# Recognizing an Acylphosphatase Surface with a Nanobody

A surface that mixes charged groups, exposed backbone and aromatic rings poses a problem of compensation: a binder must cover the nonpolar parts while replacing the water it strips from the polar ones. The target here, acylphosphatase from Haloarcula marismortui, presented such a surface to a nanobody.

Target sequence: MAHTRAHVFVSGRVQGVYYRATTRERAQDQGVNGWVRNLDDGRVEAVFEGPDADVEAMVEFCHEGSERANVTDVEVEYEDPEGVDGFEVRW

Starting nanobody: QLQLVESGGGLVQAGGSLRLSCTASGSYTRIGWFRQGPGKEREFVAYIDTSEGVPYYADSVKGRFTISRDNAKNTLYLQMNSLKSEDTAVYYCAAKVWVGGRQTDVWGKGTRVTVSS

Here is the predicted structure of the unmutated complex.
């Protein structure tokens, strides 16, 4: 079974637009583990861990984001899975 | 510089409730609560982002604790219900502020909560 971890950095108007809350809802609906947070430099950082297809769906979601987001760039780096359980919004 | 002043800590029996307050002296972008139990590392409890107003909670407190803000008083609250002995900790108010183009953490001195059986 293919199990993937994607580490994502999202640029644009992505803070203050419910991006993190929308990401959590989508990840929970998809059964994807990981986390999302706002970075101090204005980007959103996320990790998605799970089956390949579900993780790719989350990466595709990151290009759209929440309704009011304006995403200008999505950087993706694939990593070895760490066994993250659940999906949380971090500090 | 932003100052955070916590209050409301005390001794309470298991199953009881307490409300913590944190009054901020200025502006911030994020504000929340952390706690440090005896012999443990400081852990996240809950926070609110000011631009969105959406609360986020640690799994260990979800459904028992409620975070809220009174913007007129620049005060953050943590309503703690159904308290358990494992909730015993020093609770710290924390905020993020812009300093020189970077978000920086500011911490309060903490308020002690002791939950007895």
């Amino acid at each position: 079974m293919a199990h993937t971890r994607a580490h994502v950095f999202v640029s644009g108007r992505v803070q203050g637009v419910y991006y993190r809350a929308t990401t959590r809802e989508r990840a929970q609906d998809q059964g994807v583990n990981g986390w999302v947070r706002n970075l101090d430099d204005g980007r959103v950082e996320a990790v998605f861990e799970g089956p390949d297809a579900d993780v790719e769906a989350m990466v595709e979601f990151c290009h759209e984001g929440s309704e009011r987001a304006n995403v200008t760039d999505v950087e993706v780096e694939y990593e070895d899975p760490e066994g993250v359980d659940g999906f949380e919004v971090r500090w | 510089q932003l100052q955070l002043v916590e209050s409301g800590g005390g001794l309470v029996q298991a199953g009881g409730s307490l409300r913590l307050s944190c009054t901020a002296s200025g502006s911030y972008t994020r504000i929340g609560w952390f706690r440090q139990g005896p012999g443990k590392e400081r852990e996240f409890v809950a926070y609110i982002d000011t631009s969105e107003g959406v609360p986020y909670y640690a799994d260990s407190v979800k459904g028992r604790f409620t975070i809220s803000r009174d913007n007129a008083k620049n005060t953050l609250y943590l309503q703690m219900n159904s308290l358990k002995s494992e909730d015993t900790a020093v609770y710290y108010c924390a905020a993020k502020v812009w300093v020189g183009g970077r978000q920086t953490d500011v911490w309060g001195k903490g308020t002690r909560v002791t939950v007895s059986s």

All structures and binding effects came from computation, and none was measured. Residues are numbered sequentially along each chain, not by an antibody scheme.

In the starting model, binder D49 and E52 formed salt bridges with target R20, and E52 also hydrogen-bonded to the target backbone from G16 to Y18. Binder R30, F34, Y47, A94, K96 and D105 surrounded the target's terminal W91, while binder K96 and Q103 met target D40. Every change was made in the binder, and each variant was built on and compared with the best design so far.

## G101→S and Q103→L

The variant carrying G101→S and Q103→L ranked higher than the start. Leucine lay against target D40 as glutamine had, and neither glycine nor serine at binder position 101 made a lasting contact. Serine may have restrained the loop, but the contacts did not explain the gain. Both changes were carried forward.

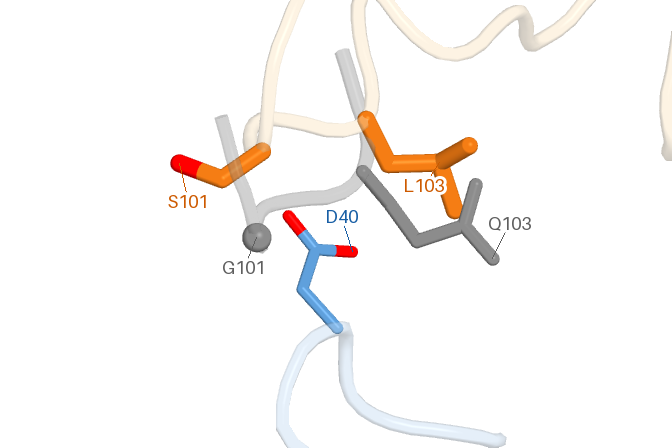
Q103→L and G101→S with target D40, showing old side chains in gray, new ones in orange and target residues in blue. Dashes in these pictures mark polar contacts in a single prediction; the description keeps to bonds found in a majority of the models.

## Y56→W and L103→H

Together, Y56→W and L103→H were computed to be unfavorable. Tryptophan kept the tyrosine's contacts with target A21 and V89 but met R20 instead of R24. Histidine added a hydrogen bond to target D40, which binder W98 now also touched. Binder K62, however, came near target R24, and repulsion between them may have offset these additions. Neither change was kept.

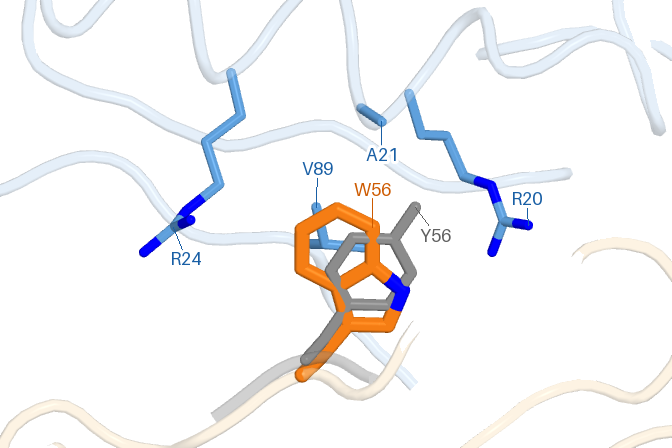
Y56→W with target R20, A21, R24 and V89.

## S51→I and V54→I

With S51→I and V54→I, the design ranked lower. Binder position 51 still only grazed target G16, and position 54 still rested on target Y18. The added hydrocarbon apparently found no new partner on this loop, and the pair was dropped.

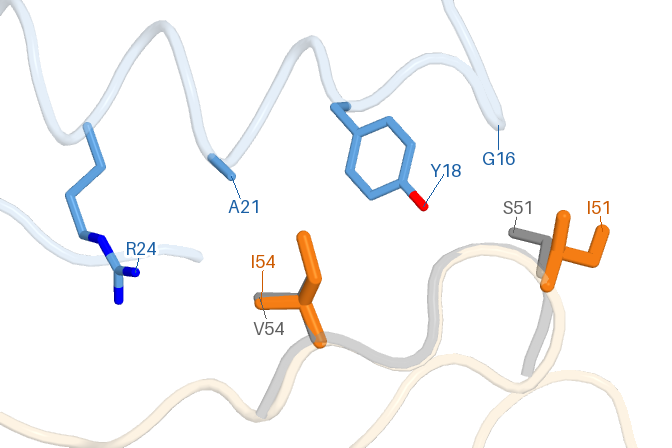
V54→I and S51→I with target G16, Y18, A21 and R24.

## R30→Y, S51→N and V54→I

The combination of R30→Y, S51→N and V54→I ranked lower and was set aside. Tyrosine preserved the arginine's contact with target W91 and added a hydrogen bond to target N38. Asparagine lost the serine's faint touch on target G16, while isoleucine stayed against target Y18. These small differences offered no clear reason for the decline.

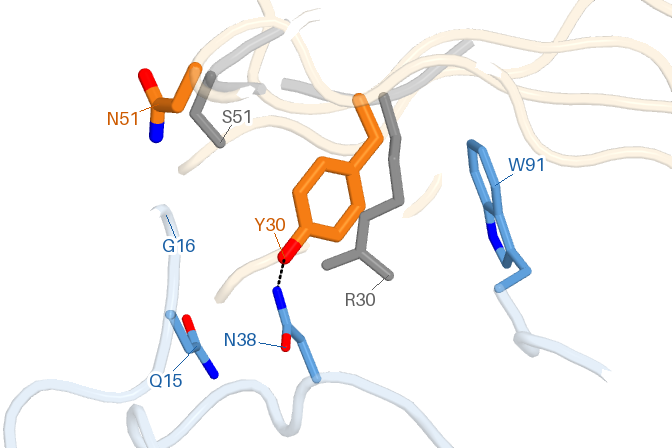
R30→Y and S51→N with target Q15, G16, N38 and W91.

## E52→D, V54→I and Y56→K

Introducing E52→D, V54→I and Y56→K was computed to be strongly unfavorable, and the nanobody could no longer be placed reliably. Binder E52 had linked the target's G16–Y18 backbone with R20, a span that aspartate, one methylene shorter, may not manage. Lysine also put a positive charge where binder Y56 had lain against target A21, R24 and V89. Either could have contributed, and the variant was discarded.

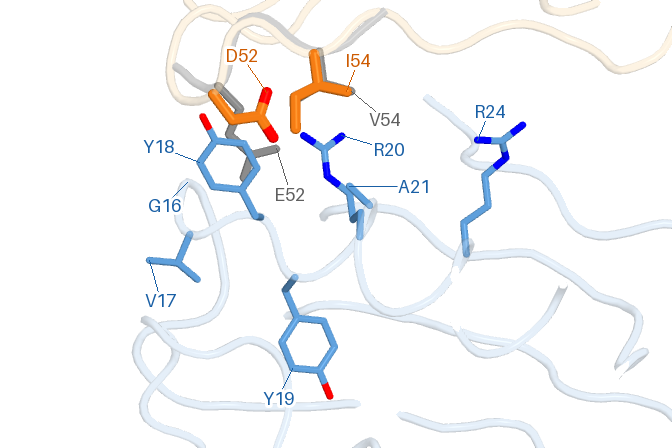
E52→D and V54→I with target G16 through A21 and R24.

## D49→W, K96→W and L103→R

A variant with D49→W, K96→W and L103→R ranked far lower and was not kept. It gave no dependable model of the complex. Previously, binder D49 had paired with target R20, K96 had flanked target W91, and L103 had touched target D40. Removing a counter-charge while inserting bulky rings plausibly upset both electrostatics and fit.

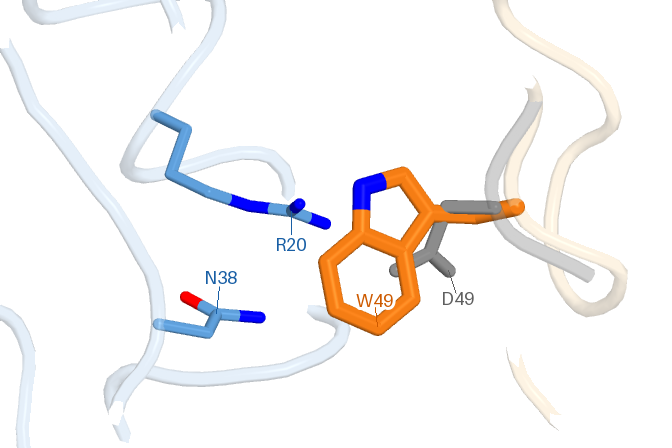
D49→W, overlaid on the earlier design's pose, with target R20 and N38.

## D49→Q and K96→L

The changes D49→Q and K96→L were computed to be strongly unfavorable, leaving the binding geometry unresolved. Glutamine could not reproduce the aspartate's salt bridge to target R20, and leucine replaced the long, flexible lysine beside target W91. Since even these modestly sized residues fared poorly, the original charges may have mattered. Both were retained.

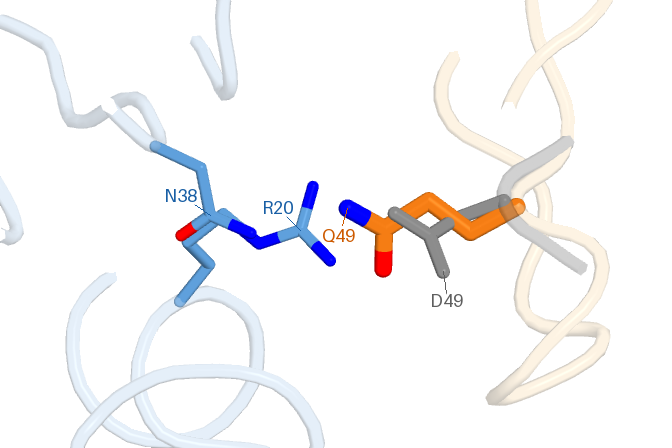
D49→Q, overlaid on the earlier design's pose, with target R20 and N38.

## S51→E and V54→T

Pairing S51→E with V54→T gave a variant that ranked lower. Glutamate made fuller contact with target G16, but threonine, which exchanges a valine methyl for a hydroxyl, scarcely reached target Y18. Target R24 also lost its contact with binder Y56 and gained the like-charged binder K62 as a neighbor. Poorer nonpolar cover of Y18 was one possible cause, and neither change was adopted.

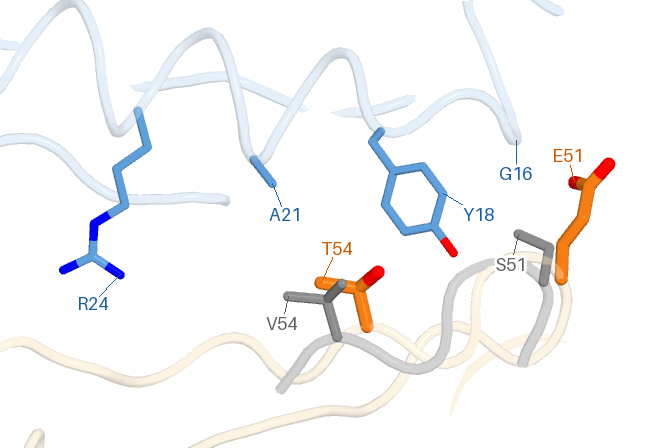
V54→T and S51→E with target G16, Y18, A21 and R24.

## L103→Y and D105→R

After L103→Y and D105→R, the design ranked far lower, and no credible bound arrangement emerged. Leucine had contacted target D40, and aspartate had hydrogen-bonded to target W91. A long cation at position 105 may have been ill suited to a pocket already lined by binder R30 and K96, although the tyrosine could also have interfered. The variant was dropped.

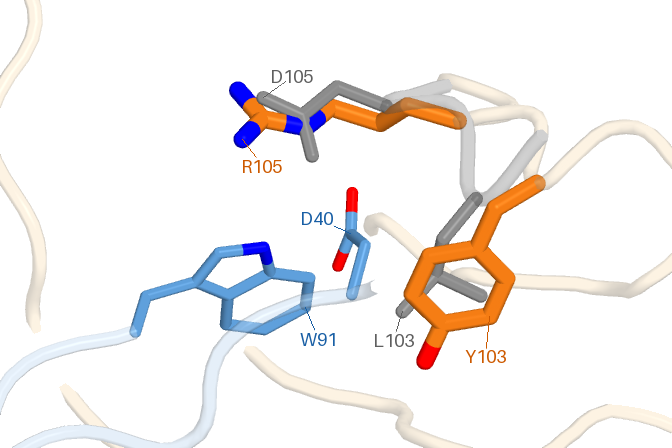
D105→R and L103→Y with target D40 and W91.

## R30→Y, L103→Q and D105→T

The set R30→Y, L103→Q and D105→T was computed to be favorable and became the best design so far. The restored binder Q103 hydrogen-bonded to target Q15, and its backbone bonded to that of target D40. Binder K96 regained its starting salt bridge with D40. Tyrosine took the arginine's place against target W91, whereas threonine gave up the aspartate's hydrogen bond and only brushed that residue. Better polar pairing around D40 may have outweighed this loss, though no change could be credited alone.

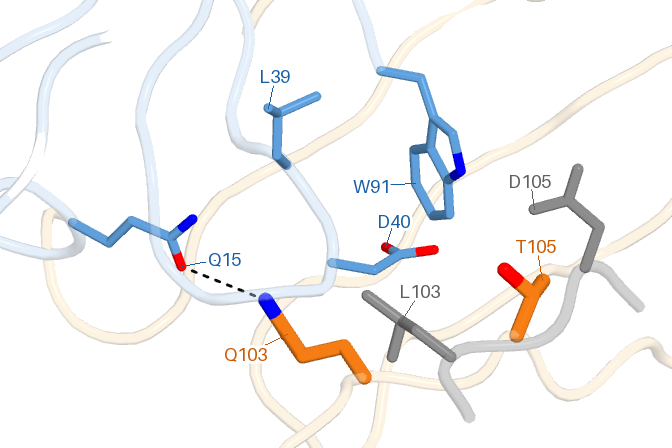
L103→Q and D105→T with target Q15, L39, D40 and W91.

## S51→N and V54→I

On this background, S51→N with V54→I ranked higher, and both were carried forward. Asparagine settled against target G16, where serine had only skimmed G16 and Y18, and isoleucine maintained the contact with target Y18. The same pair had ranked lower alongside R30→Y when the binder still carried L103 and D105, so its value appeared to depend on the rest of the interface.

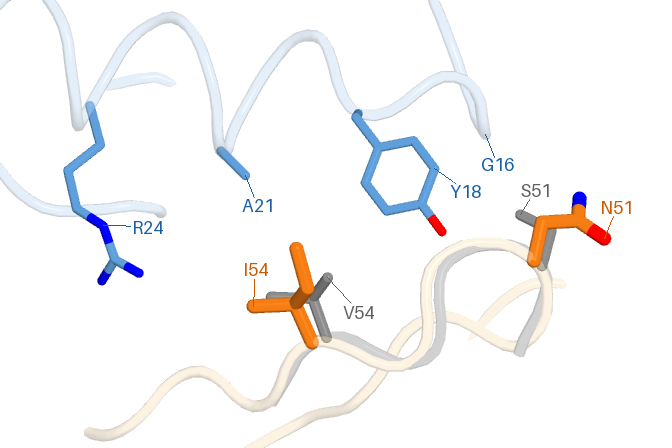
V54→I and S51→N with target G16, Y18, A21 and R24.

## N51→S, I54→V and S101→G

The reversions N51→S, I54→V and S101→G were computed to be strongly unfavorable and were not kept. Contact with target G16 faded, valine remained on target Y18, and glycine lost the serine's light touch on target D40 and D41. Binder Q103 lost its hydrogen bonds to target Q15, L39 and D40, although binder Y30 gained one to target N38. The fall exceeded the preceding gain, suggesting that S101 helped hold the loop bearing Q103.

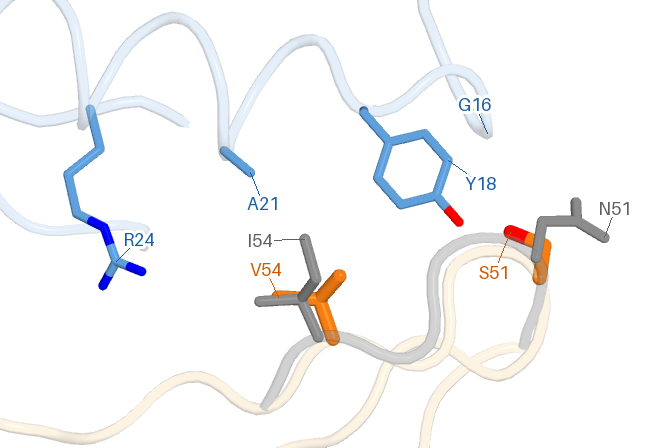
I54→V and N51→S with target G16, Y18, A21 and R24.

## E52→D and S101→G

Combining E52→D with S101→G produced a variant that ranked far lower and was discarded. No reliable placement was found. Aspartate kept the charge of binder E52 but perhaps could not reach both target R20 and the backbone of V17 and Y18. Glycine at 101 had allowed a defined complex before, which cast more suspicion on the shortened acid.

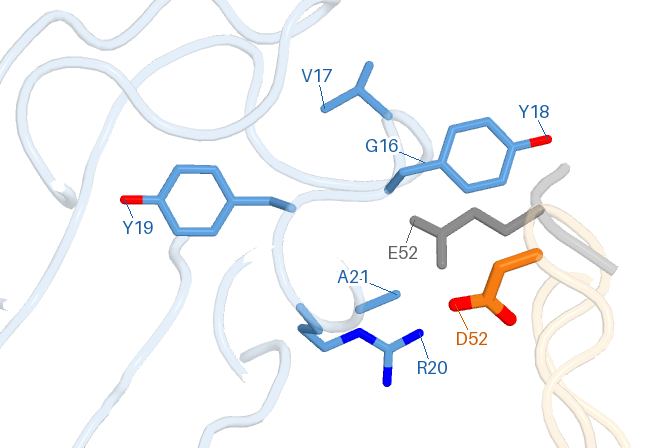
E52→D with target G16 through A21.

## E52→V and A94→M

The pair E52→V and A94→M was computed to be strongly unfavorable, with no trustworthy structure to inspect. Valine's side chain could supply neither the glutamate's salt bridge nor its hydrogen bonds. Methionine may also have crowded target W91, which had rested against the small alanine. Neither change was retained.

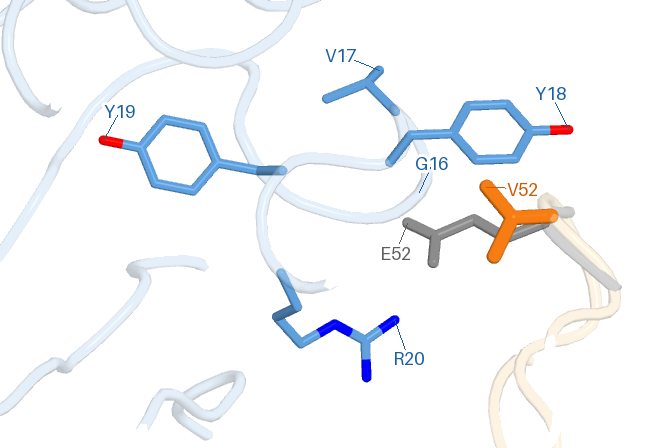
E52→V, overlaid on the earlier design's pose, with target G16 through R20.

## E52→N and S101→T

With E52→N and S101→T, the variant ranked far lower and was set aside. Its position on the target was uncertain. Asparagine can form hydrogen bonds, but it lacks the length and charge with which glutamate engaged the target loop and R20. Any effect of the branched threonine near target D40 and D41 could not be separated from that loss.

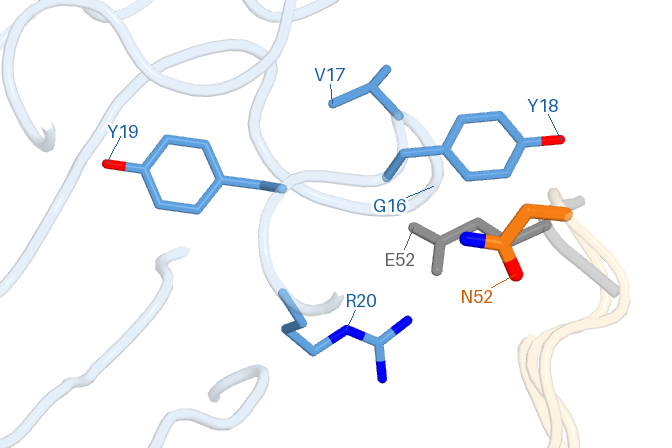
E52→N, overlaid on the earlier design's pose, with target G16 through R20.

## Y30→W, G32→I and W98→N

The variant bearing Y30→W, G32→I and W98→N ranked far lower and yielded no convincing complex. Binder Y30 had lain against target W91 with G32 just in reach, so larger residues may have filled the space that ring needed. Asparagine also replaced an indole that had lightly touched target Q15 and D40 through G42. None of the changes was kept.

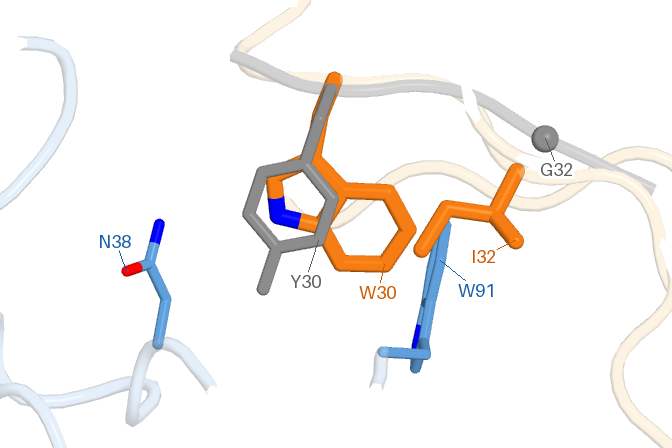
Y30→W and G32→I with target N38 and W91.

## The resulting design

The best design overall carried R30→Y, S51→N, V54→I, G101→S and D105→T. It ranked far higher than the start, and its interface was predicted with moderate confidence.

Final nanobody: QLQLVESGGGLVQAGGSLRLSCTASGSYTYIGWFRQGPGKEREFVAYIDTNEGIPYYADSVKGRFTISRDNAKNTLYLQMNSLKSEDTAVYYCAAKVWVGSRQTTVWGKGTRVTVSS

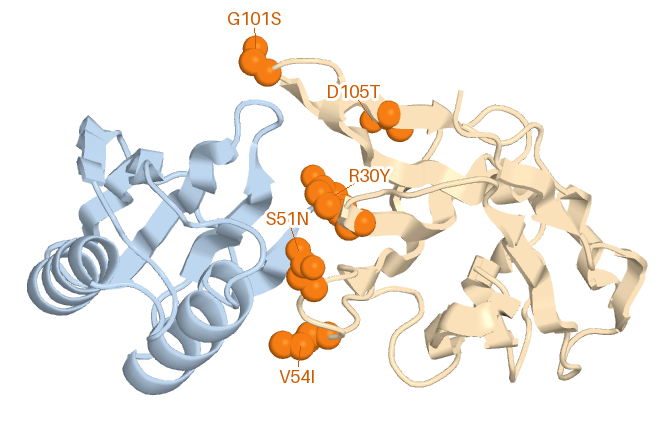
The final complex, with the target in pale blue, the binder in pale orange and side chains that differ from the start as orange spheres.

## What this target wants from a binder

The predictions favored acidic partners for target R20: aspartate at binder position 49 and glutamate at 52, the latter long enough to reach the loop backbone as well. Every variant that replaced either ranked far lower, although always with other changes present. Nearby, the preferred binder placed N51 against target G16, nonpolar I54 against target Y18, and Y56 against target R24 and V89.

Around target W91, the models favored an aromatic pocket of binder Y30, F34, F44 and Y47, completed by small A94 and the chain of K96. Binder Y47 also hydrogen-bonded to target R20 and the R90 backbone, though it and the phenylalanines were never varied. At target D40, the favored arrangement combined the positive charge of binder K96 with hydrogen bonding from Q103, probably supported by S101.

The predictions argued against shortening or neutralizing the acids, crowding the W91 pocket with larger residues, and bringing positive charge near target R24. They favored changes that suited the surrounding interface, since a new hydrogen bond did not guarantee a higher rank and the same substitutions fared differently on different backgrounds.